# Antibody Fv swaps against a DUF4351 protein

The target was the DUF4351 domain-containing protein from Halarsenatibacter silvermanii.

Target sequence: MDFEEKLAELGLDEEMDAGVLQTRRRGALDVIKLLLDRRFSEEENKKAEKLLADCSYAELLFVVDRISEIKTLDDLKQLL

Starting Fv (heavy chain H: and light chain L:, each numbered sequentially; target residues carry no prefix): VH: QVQLQESGPGLVKPSETLSLTCTVSGYSHAPKIYWNWIRQPFGKGLEWMGYISRDGSTNFNPSLKNRVTISRDTSKNQFSLKLSSVTAADTAVYYCARLRLAHGMDYWGQGTTVTVSS VL: DIQMTQSPSSLSASVGDRVTITCRASQDIGDFLNWYQQKPGKAPKLLIYYADDLKSGVPSRFSGSGSGTDYTFTISSLQPEDIATYFCQQYGGGTVTFGGGTKLEIK

Backbone model:
């Protein structure tokens, strides 16, 4: 599933309230960080945080959709 | 795979607006893509001018901020540069390039020379 | 605004030599540092991305290292076809900055 198809699946091809979007973005980011904390070293997690900080809500959900494929920092980098 | 191609006039008069278009062909699954304009005066270094991201947000070189506009036409897979009030100092080769967050600028156009002259 | 100091600005070396080029950022750029090779009349070519990842198809004699503010590009054994100008480029601060470039020549 490509990025544009994911946007449509999530209803994000329509305008959403900015405050709702930001809250959902923080939630997605927190979930990703929780899941990767168990797989990555502390140094890897710092690097992952910097990569994910530049991602929008839709981009983070693209990562969530593939979270089972992300075993290492290199796997995350390949997605981004 | 992705290909980028610059197009536009090679000669621009001083004080006018330089306008270039980059046509993107090929498919990319990557969610985080920045579409950049970079220029290089002959025999000189590379100067980043700005980008437009996949979601339409823009950022510009502070030294050019008041003169640069970058826009995107998603229906044509194109993004464009406008540089206002040009002088001879804006004579350069202009490149478009794709930047991926964790992969660098992996695809570049061939470059197009723009000369600012009367 | 992040400044990139690339050194040296030019370098002359013999075939087989180890070549080292450095870039220093004015602040921590979080490994968002890329290296490019540019030959005359051509667009830059990406060699190394994210500080130390070798782009597919690039010979293994090229490598990158460093973190934080200090980054190094190395050619382990210089070849004649490596004559080019090399640039670093950061994207750690929301804008993009290229280093001033290093012109590499063979003695």
């Amino acid at each position: 599933m490509d990025f544009e198809e994911k946007l449509a699946e999530l209803g994000l091809d329509e305008e959403m309230d900015a405050g709702v979007l930001q809250t959902r973005r923080r939630g997605a980011l927190d979930v990703i960080k929780l899941l990767l904390d168990r797989r990555f070293s502390e140094e890897e997690n710092k690097k992952a945080e910097k990569l994910l900080a530049d991602c929008s809500y839709a981009e983070l959900l693209f990562v969530v959709d593939r979270i089972s494929e992300i075993k290492t920092l290199d796997d995350l980098k390949q997605l981004l | 795979q992705v290909q980028l191609q610059e197009s536009g006039p090679g000669l621009v008069k001083p004080s006018e607006t330089l306008s270039l278009t980059c046509t993107v062909s090929g498919y990319s699954h990557a969610p985080k893509i920045y579409w950049n304009w970079i220029r290089q005066p002959f025999g000189k270094g590379l100067e980043w001018m700005g980008y437009i991201s996949r979601d339409g947000s823009t950022n510009f070189n502070p030294s050019l901020k008041n003169r640069v506009t970058i826009s995107r036409d998603t229906s044509k897979n194109q993004f464009s540069l406008k540089l206002s009030s040009v002088t001879a100092a804006d004579t350069a080769v202009y490149y478009c390039a794709r930047l991926r967050l964790a992969h660098g600028m992996d695809y570049w156009g061939q470059g197009t020379t723009v000369t600012v002259s009367s | 605004d992040i400044q990139m100091t690339q050194s040296p600005s030019s370098l002359s070396a013999s075939v087989g030599d180890r070549v080292t080029i450095t870039c220093r950022a004015s602040q921590d750029i979080g490994d968002f540092l890329n290296w490019y090779q540019q030959k005359p009349g051509k667009a830059p070519k990406l060699l190394i991305y994210y500080a130390d990842d070798l782009k597919s198809g690039v010979p293994s004699r090229f490598s990158g290292s460093g973190s934080g503010t200090d980054y190094t590009f190395t050619i382990s054994s210089l070849q004649p076809e490596d004559i080019a100008t090399y640039f670093c480029q950061q994207y750690g601060g929301g804008t993009v900055t290229f280093g001033g470039g290093t012109k590499l020549e063979i003695k």

All structures and binding outcomes here came from computation, and none from experiment.

## CDR-H2 and the target's N-terminus

The H:R54L mutant's affinity probably stayed level with that of the parent (the best design so far, here the starting Fv). H:R54 had rested against F3 and formed a salt bridge with E4. Leucine kept the F3 contact, while H:R72 picked up the bridge to E4, which may have covered the loss. The swap was not carried forward.

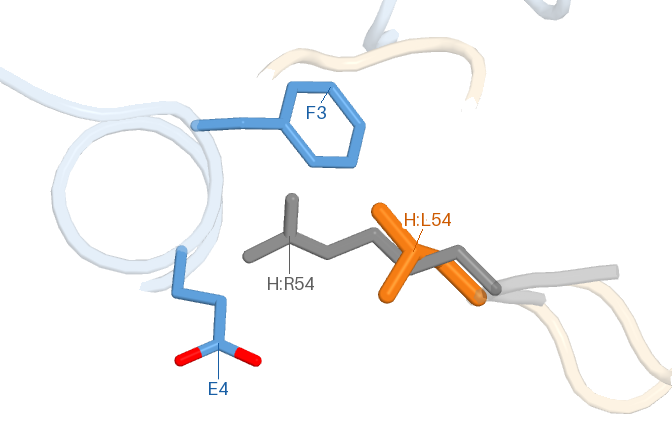
H:R54L beside F3 and E4, with the old side chain in gray, the new one in orange and target residues in blue. In every panel, a dashed line is a polar contact in that particular model; the discussion ignores those that don't recur across predictions.

## The light-chain loops and CDR-H1

With L:D28E, L:D31I and L:D53E together, the binder was predicted to underperform the parent. The three aspartates had paired with K50, K47 and K77, respectively. Glutamate keeps the charge on a longer arm, whereas isoleucine removes it. The mutant could not be placed reliably on the target, so the responsible swap remained unknown, and all three were dropped.

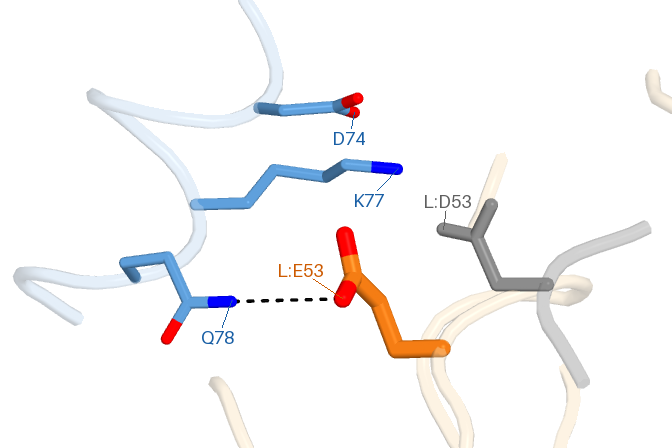
L:D53E with target residues D74, K77 and Q78.

Once H:Y34H, L:D28W and L:D31N were made, the modelled interaction was undermined. In the parent, H:Y34 hydrogen-bonded to D54, and the two aspartates bridged to K50 and K47. Removing both charges while shortening the hydrogen-bond donor may have cost too much at once, but no dependable pose emerged to test that reading. The parent was retained.

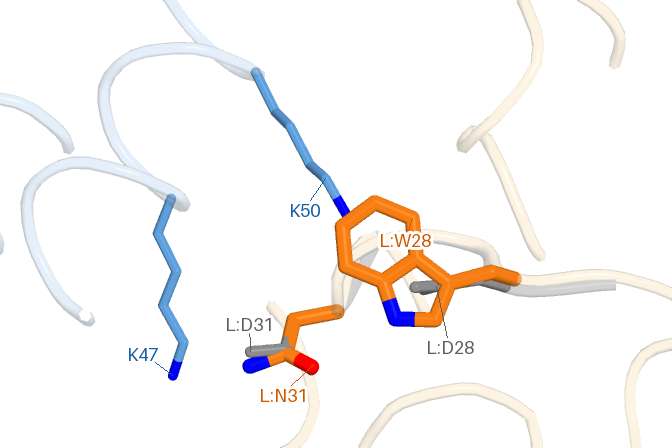
L:D28W and L:D31N near K47 and K50, with the mutant laid onto the parent's pose.

The combination of H:A30H, H:P31F and L:Y50F was likely beneficial for binding. H:P31 had touched F3 and F62; phenylalanine kept these and reached E59, L79 and L80, spreading over a largely hydrophobic patch. L:F50 held the tyrosine's contacts with L51 and K77 and added K47. H:H30 only grazed Q78, where alanine had made no lasting contact. This mutant alone could not divide the credit, and it became the parent with all three swaps.

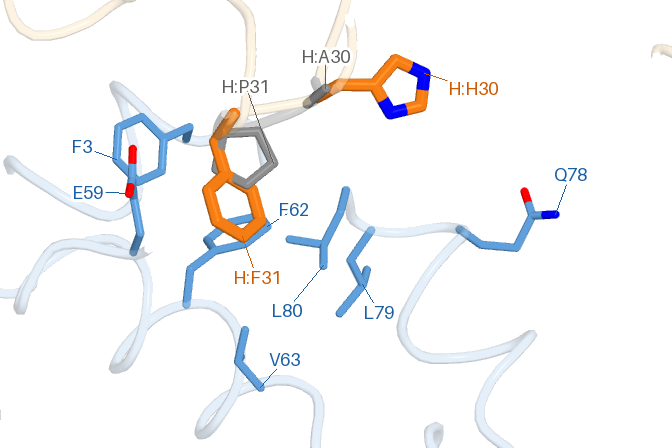
H:P31F and H:A30H among F3, E59, F62, V63, Q78, L79 and L80.

## The heavy-chain loops around F62, D54 and L80

As long as H:F31S was included, the binder was expected to trail the parent. Serine still touched F3 and F62 and made a hydrogen bond to the L79 backbone, but gave up the ring's packing against E59, L79 and L80. The polar contact apparently did not repay the lost nonpolar surface, so H:F31 stayed.

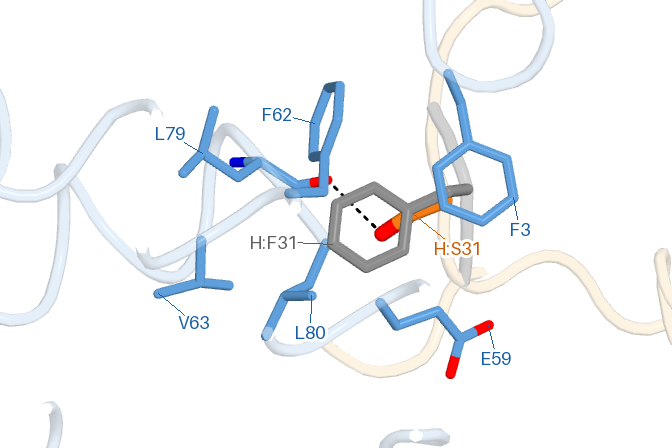
H:F31S with F3, E59, F62, V63, L79 and L80.

The H:A102Q mutant's affinity probably sank far below the parent's. This CDR-H3 alanine had nestled against K77 and L80. A longer, polar glutamine may not fit where a methyl group sat, although the mutant's placement was too uncertain to show a clash. Alanine was kept.

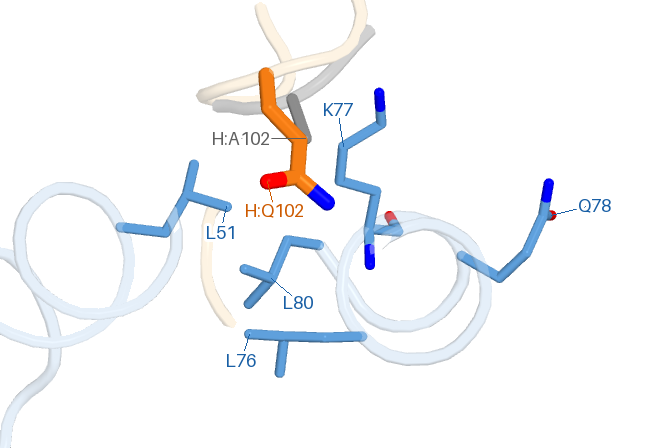
H:A102Q near L51, L76, K77, Q78 and L80, with the mutant overlaid on the parent's pose.

When H:K32R was assessed, the binder underperformed the parent in the prediction. Lysine had formed salt bridges with D54 and E59, hydrogen-bonded to the D54 backbone and touched L80. Arginine kept the E59 bridge and the backbone bond, but lost the D54 bridge and traded L80 for C55. The bond from H:Y34 to D54 also disappeared. The broader guanidinium group seemed to suit this acidic site less well despite its equal charge, and lysine remained.

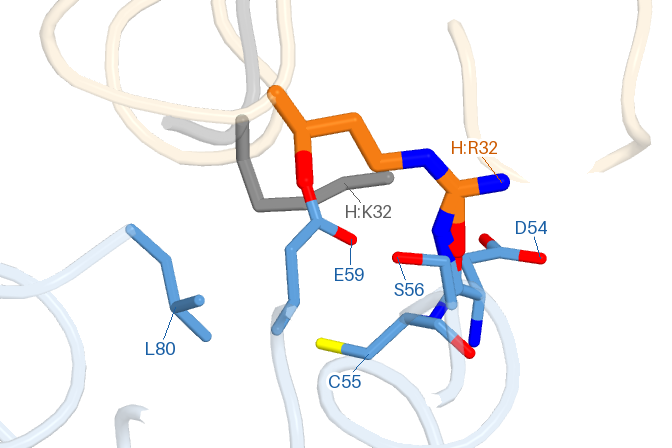
H:K32R with D54, C55, S56, E59 and L80.

With H:F31P, H:Y34K and L:F50Y in place, the computed interaction was severely undermined. Two swaps restored starting residues, removing the phenylalanines that lay against the F62 patch and against K47, L51 and K77. The other replaced the tyrosine bonded to D54. Lysine could in principle pair with that aspartate, but there was no trustworthy pose, and the effects could not be separated. None was kept.

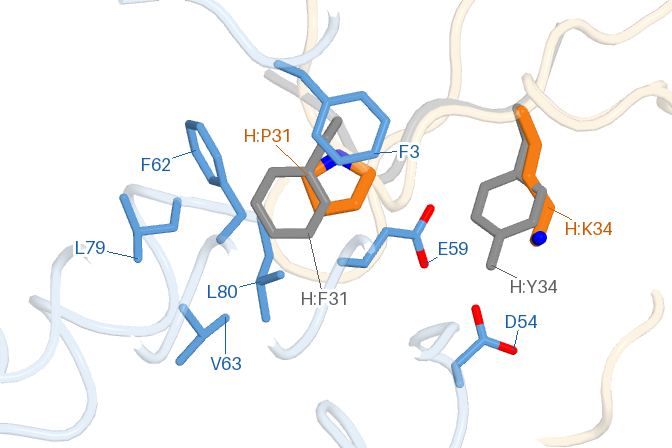
H:F31P and H:Y34K, laid onto the parent's pose, with F3, D54, E59, F62, V63, L79 and L80.

H:F31Y was likely detrimental to binding relative to the parent. Tyrosine retained F3 and F62 but lost E59, L79 and L80. H:A102 also lost its contact with L80, while H:K32 gained a backbone hydrogen bond to that residue. The added hydroxyl may have prevented the ring from settling into the patch, suggesting that aromatic character alone was insufficient. The parent stood.

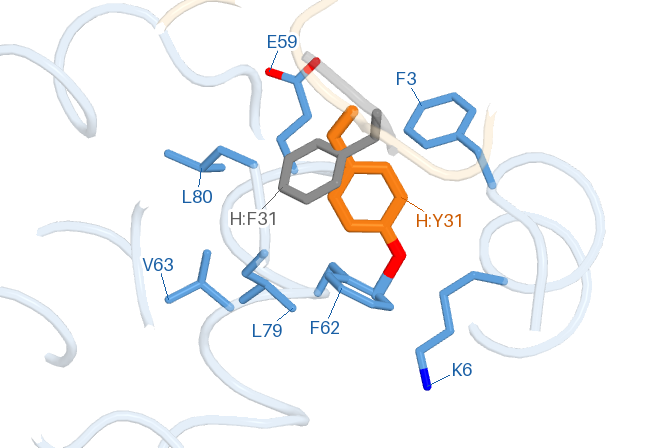
H:F31Y with F3, K6, E59, F62, V63, L79 and L80.

Carrying H:L101F, the binder was predicted to outbind the parent. Leucine at this CDR-H3 position had touched L51, D54 and L80 and shared a backbone hydrogen bond with L80. Phenylalanine contacted only L51 and D54, so the contacts alone did not explain the gain. A broader, flatter side chain may have covered L51 better. This mutant became the parent.

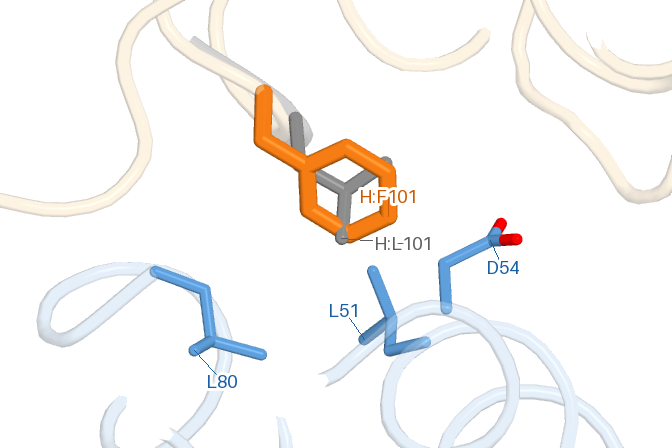
H:L101F beside L51, D54 and L80.

The H:F31P mutant's affinity probably fell below that of the new parent. Proline held F3 and F62 but did not reach E59 or L79. A new hydrogen bond from H:Y27 to D2 and a contact between H:R54 and F3 evidently did not compensate. This lone reversion supported a real contribution from H:F31 to the earlier three-swap gain, and phenylalanine was retained.

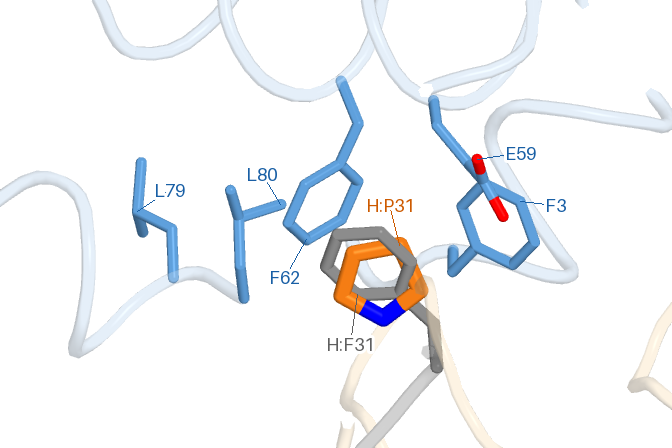
H:F31P with F3, E59, F62, L79 and L80.

## Loops facing the K46–D54 helix

On assessment of L:F32Y, the modelled binder underperformed the parent. The CDR-L1 phenylalanine had lain against K50 and L51. Tyrosine replaced that packing with hydrogen bonds to the K50 backbone and to D54, while H:F101 gained a contact with L80. Polar groups must shed water to bond, so the exchange may have returned less than the nonpolar contact had. L:F32 stayed.

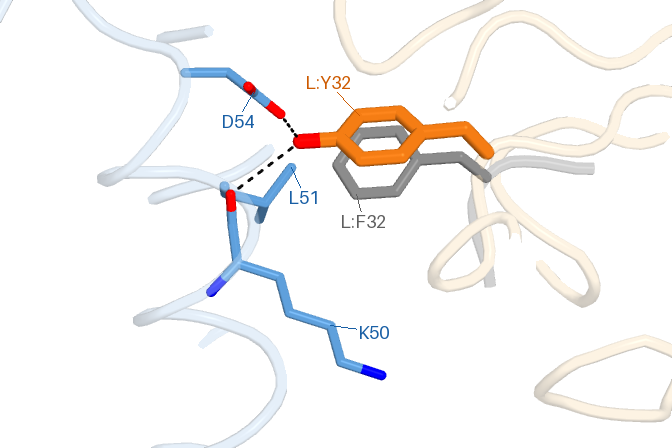
L:F32Y with K50, L51 and D54.

Once H:F101R was made, the predicted interaction was greatly weakened. Arginine still touched L51 and D54, and added hydrogen bonds to the backbones of L51 and L80. However, the pose shifted, and H:K32 lost its bond to the D54 backbone. Accommodating a long, charged side chain beside L51 seemed to disturb the surrounding fit. The swap was discarded.

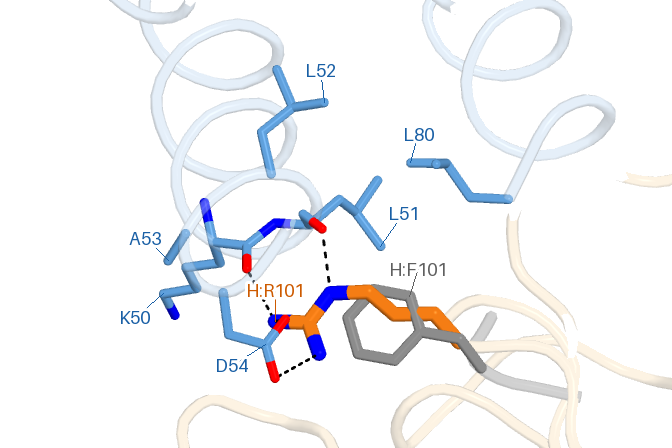
H:F101R among K50, L51, L52, A53, D54 and L80.

H:F101N was likely very detrimental to binding. It put a small polar amide where the ring had covered L51 and D54. The complex could not be modelled with confidence, leaving loss of hydrophobic cover a plausible but unconfirmed cause. The parent was unchanged.

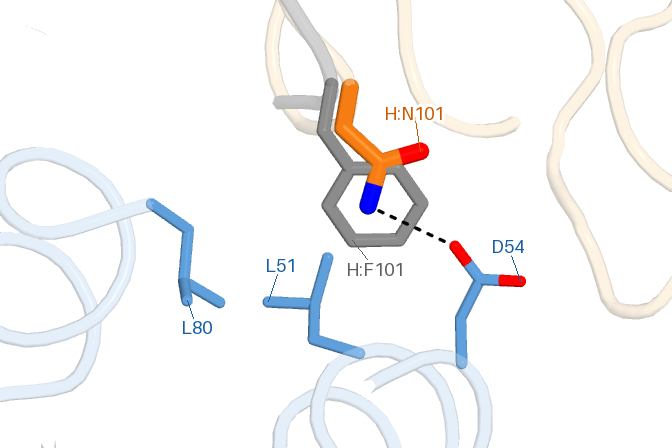
H:F101N beside L51, D54 and L80.

With H:K32R included, now alongside H:F101, the binder was expected to fall far short of the parent. Arginine kept the E59 salt bridge but lost lysine's contacts with D54 and C55, including the backbone hydrogen bond. H:F101 also left D54, and H:H103 touched K77 but no longer bonded to its backbone. K47 switched its bridge from L:D31 to L:D52 and met L:F50. These changes suggested that lysine helped hold neighbouring loops in register, and it was kept.

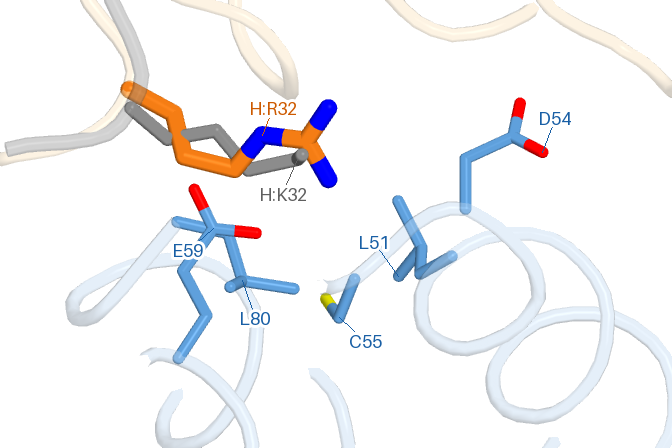
H:K32R with L51, D54, C55, E59 and L80.

The H:K32Y mutant's affinity probably dropped far below the parent's. Tyrosine removed the charge that paired with E59 and put a bulky ring where lysine had fitted against D54 and C55. No reliable pose was obtained, but together with the arginine mutants this pointed to a need for both positive charge and a slim shape. The swap was dropped.

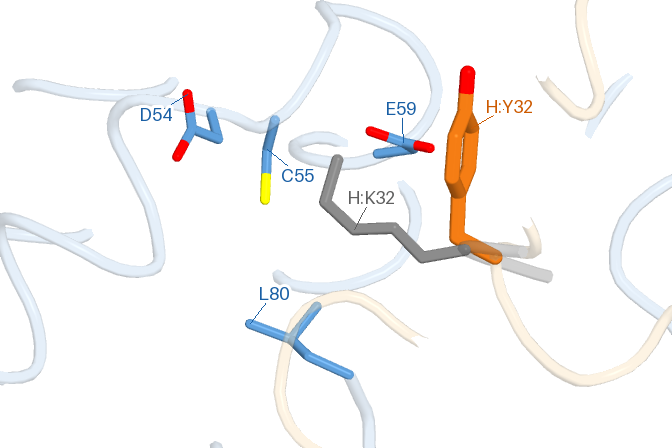
H:K32Y near D54, C55, E59 and L80, with the mutant superimposed on the parent's pose.

H:F101K was assessed, and the binder was predicted to underperform the parent. Lysine kept the L51 contact and replaced the ring's packing against D54 with a salt bridge. The loss was smaller than with arginine or asparagine, yet even a complementary charge appeared to be worth less here than a broad nonpolar face. H:F101 remained.

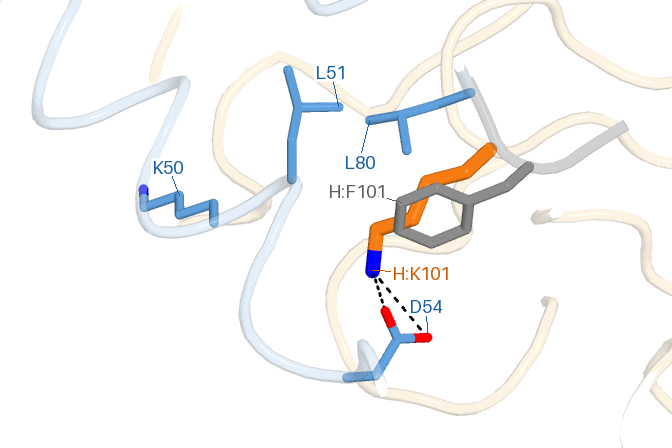
H:F101K with K50, L51, D54 and L80.

Once L:D31W was made, the computed interaction was strengthened. The CDR-L1 aspartate had formed a salt bridge with K47, whereas tryptophan lay across K46, K47 and K50. The hydrocarbon stems of lysines offer a good surface for an indole ring. K47 also gained a bridge to L:D52 and a contact with L:F50, so the binder seemed to add packing without leaving that charge unpaired. The swap was kept.

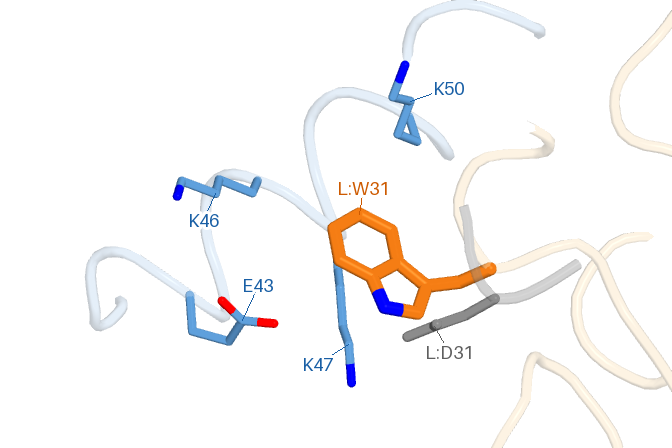
L:D31W with E43, K46, K47 and K50.

## The whole interface

The best design carried H:A30H, H:P31F, H:L101F, L:D31W and L:Y50F. It was predicted to bind far better than the starting Fv, with a confidently modelled interface.

Final Fv: VH: QVQLQESGPGLVKPSETLSLTCTVSGYSHHFKIYWNWIRQPFGKGLEWMGYISRDGSTNFNPSLKNRVTISRDTSKNQFSLKLSSVTAADTAVYYCARLRFAHGMDYWGQGTTVTVSS VL: DIQMTQSPSSLSASVGDRVTITCRASQDIGWFLNWYQQKPGKAPKLLIYFADDLKSGVPSRFSGSGSGTDYTFTISSLQPEDIATYFCQQYGGGTVTFGGGTKLEIK

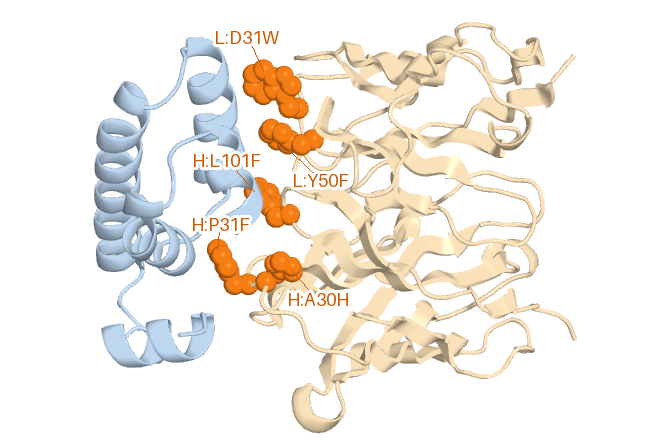
The final complex, with the target in pale blue, the binder in pale orange and side chains that differ from the start as orange spheres.

The predictions favored broad aromatic side chains at three sites: H:F31 on the patch of F3, F62, L79 and L80, H:F101 over L51, and L:W31 across K46, K47 and K50. L:F32 and L:F50 added packing around L51, although neither L:Y50F nor H:A30H was tested alone.

Between these sites, the models preferred lysine at H:32 to engage D54 and E59, and a small alanine at H:102 against K77 and L80. H:R100 and H:H103 bonded to the backbones of Q78 and K77, while L:D28, L:D52 and L:D53 paired with K50, K47 and K77. H:R54 bridged to E4 but could give way to leucine with little predicted effect.

The predictions argued against polar or charged residues at H:101, serine or proline at H:31, an added ring hydroxyl at H:31 or L:32, and bulkier replacements at H:32 or H:102. At the hydrophobic sites, they consistently favored close nonpolar packing over a new hydrogen bond or salt bridge.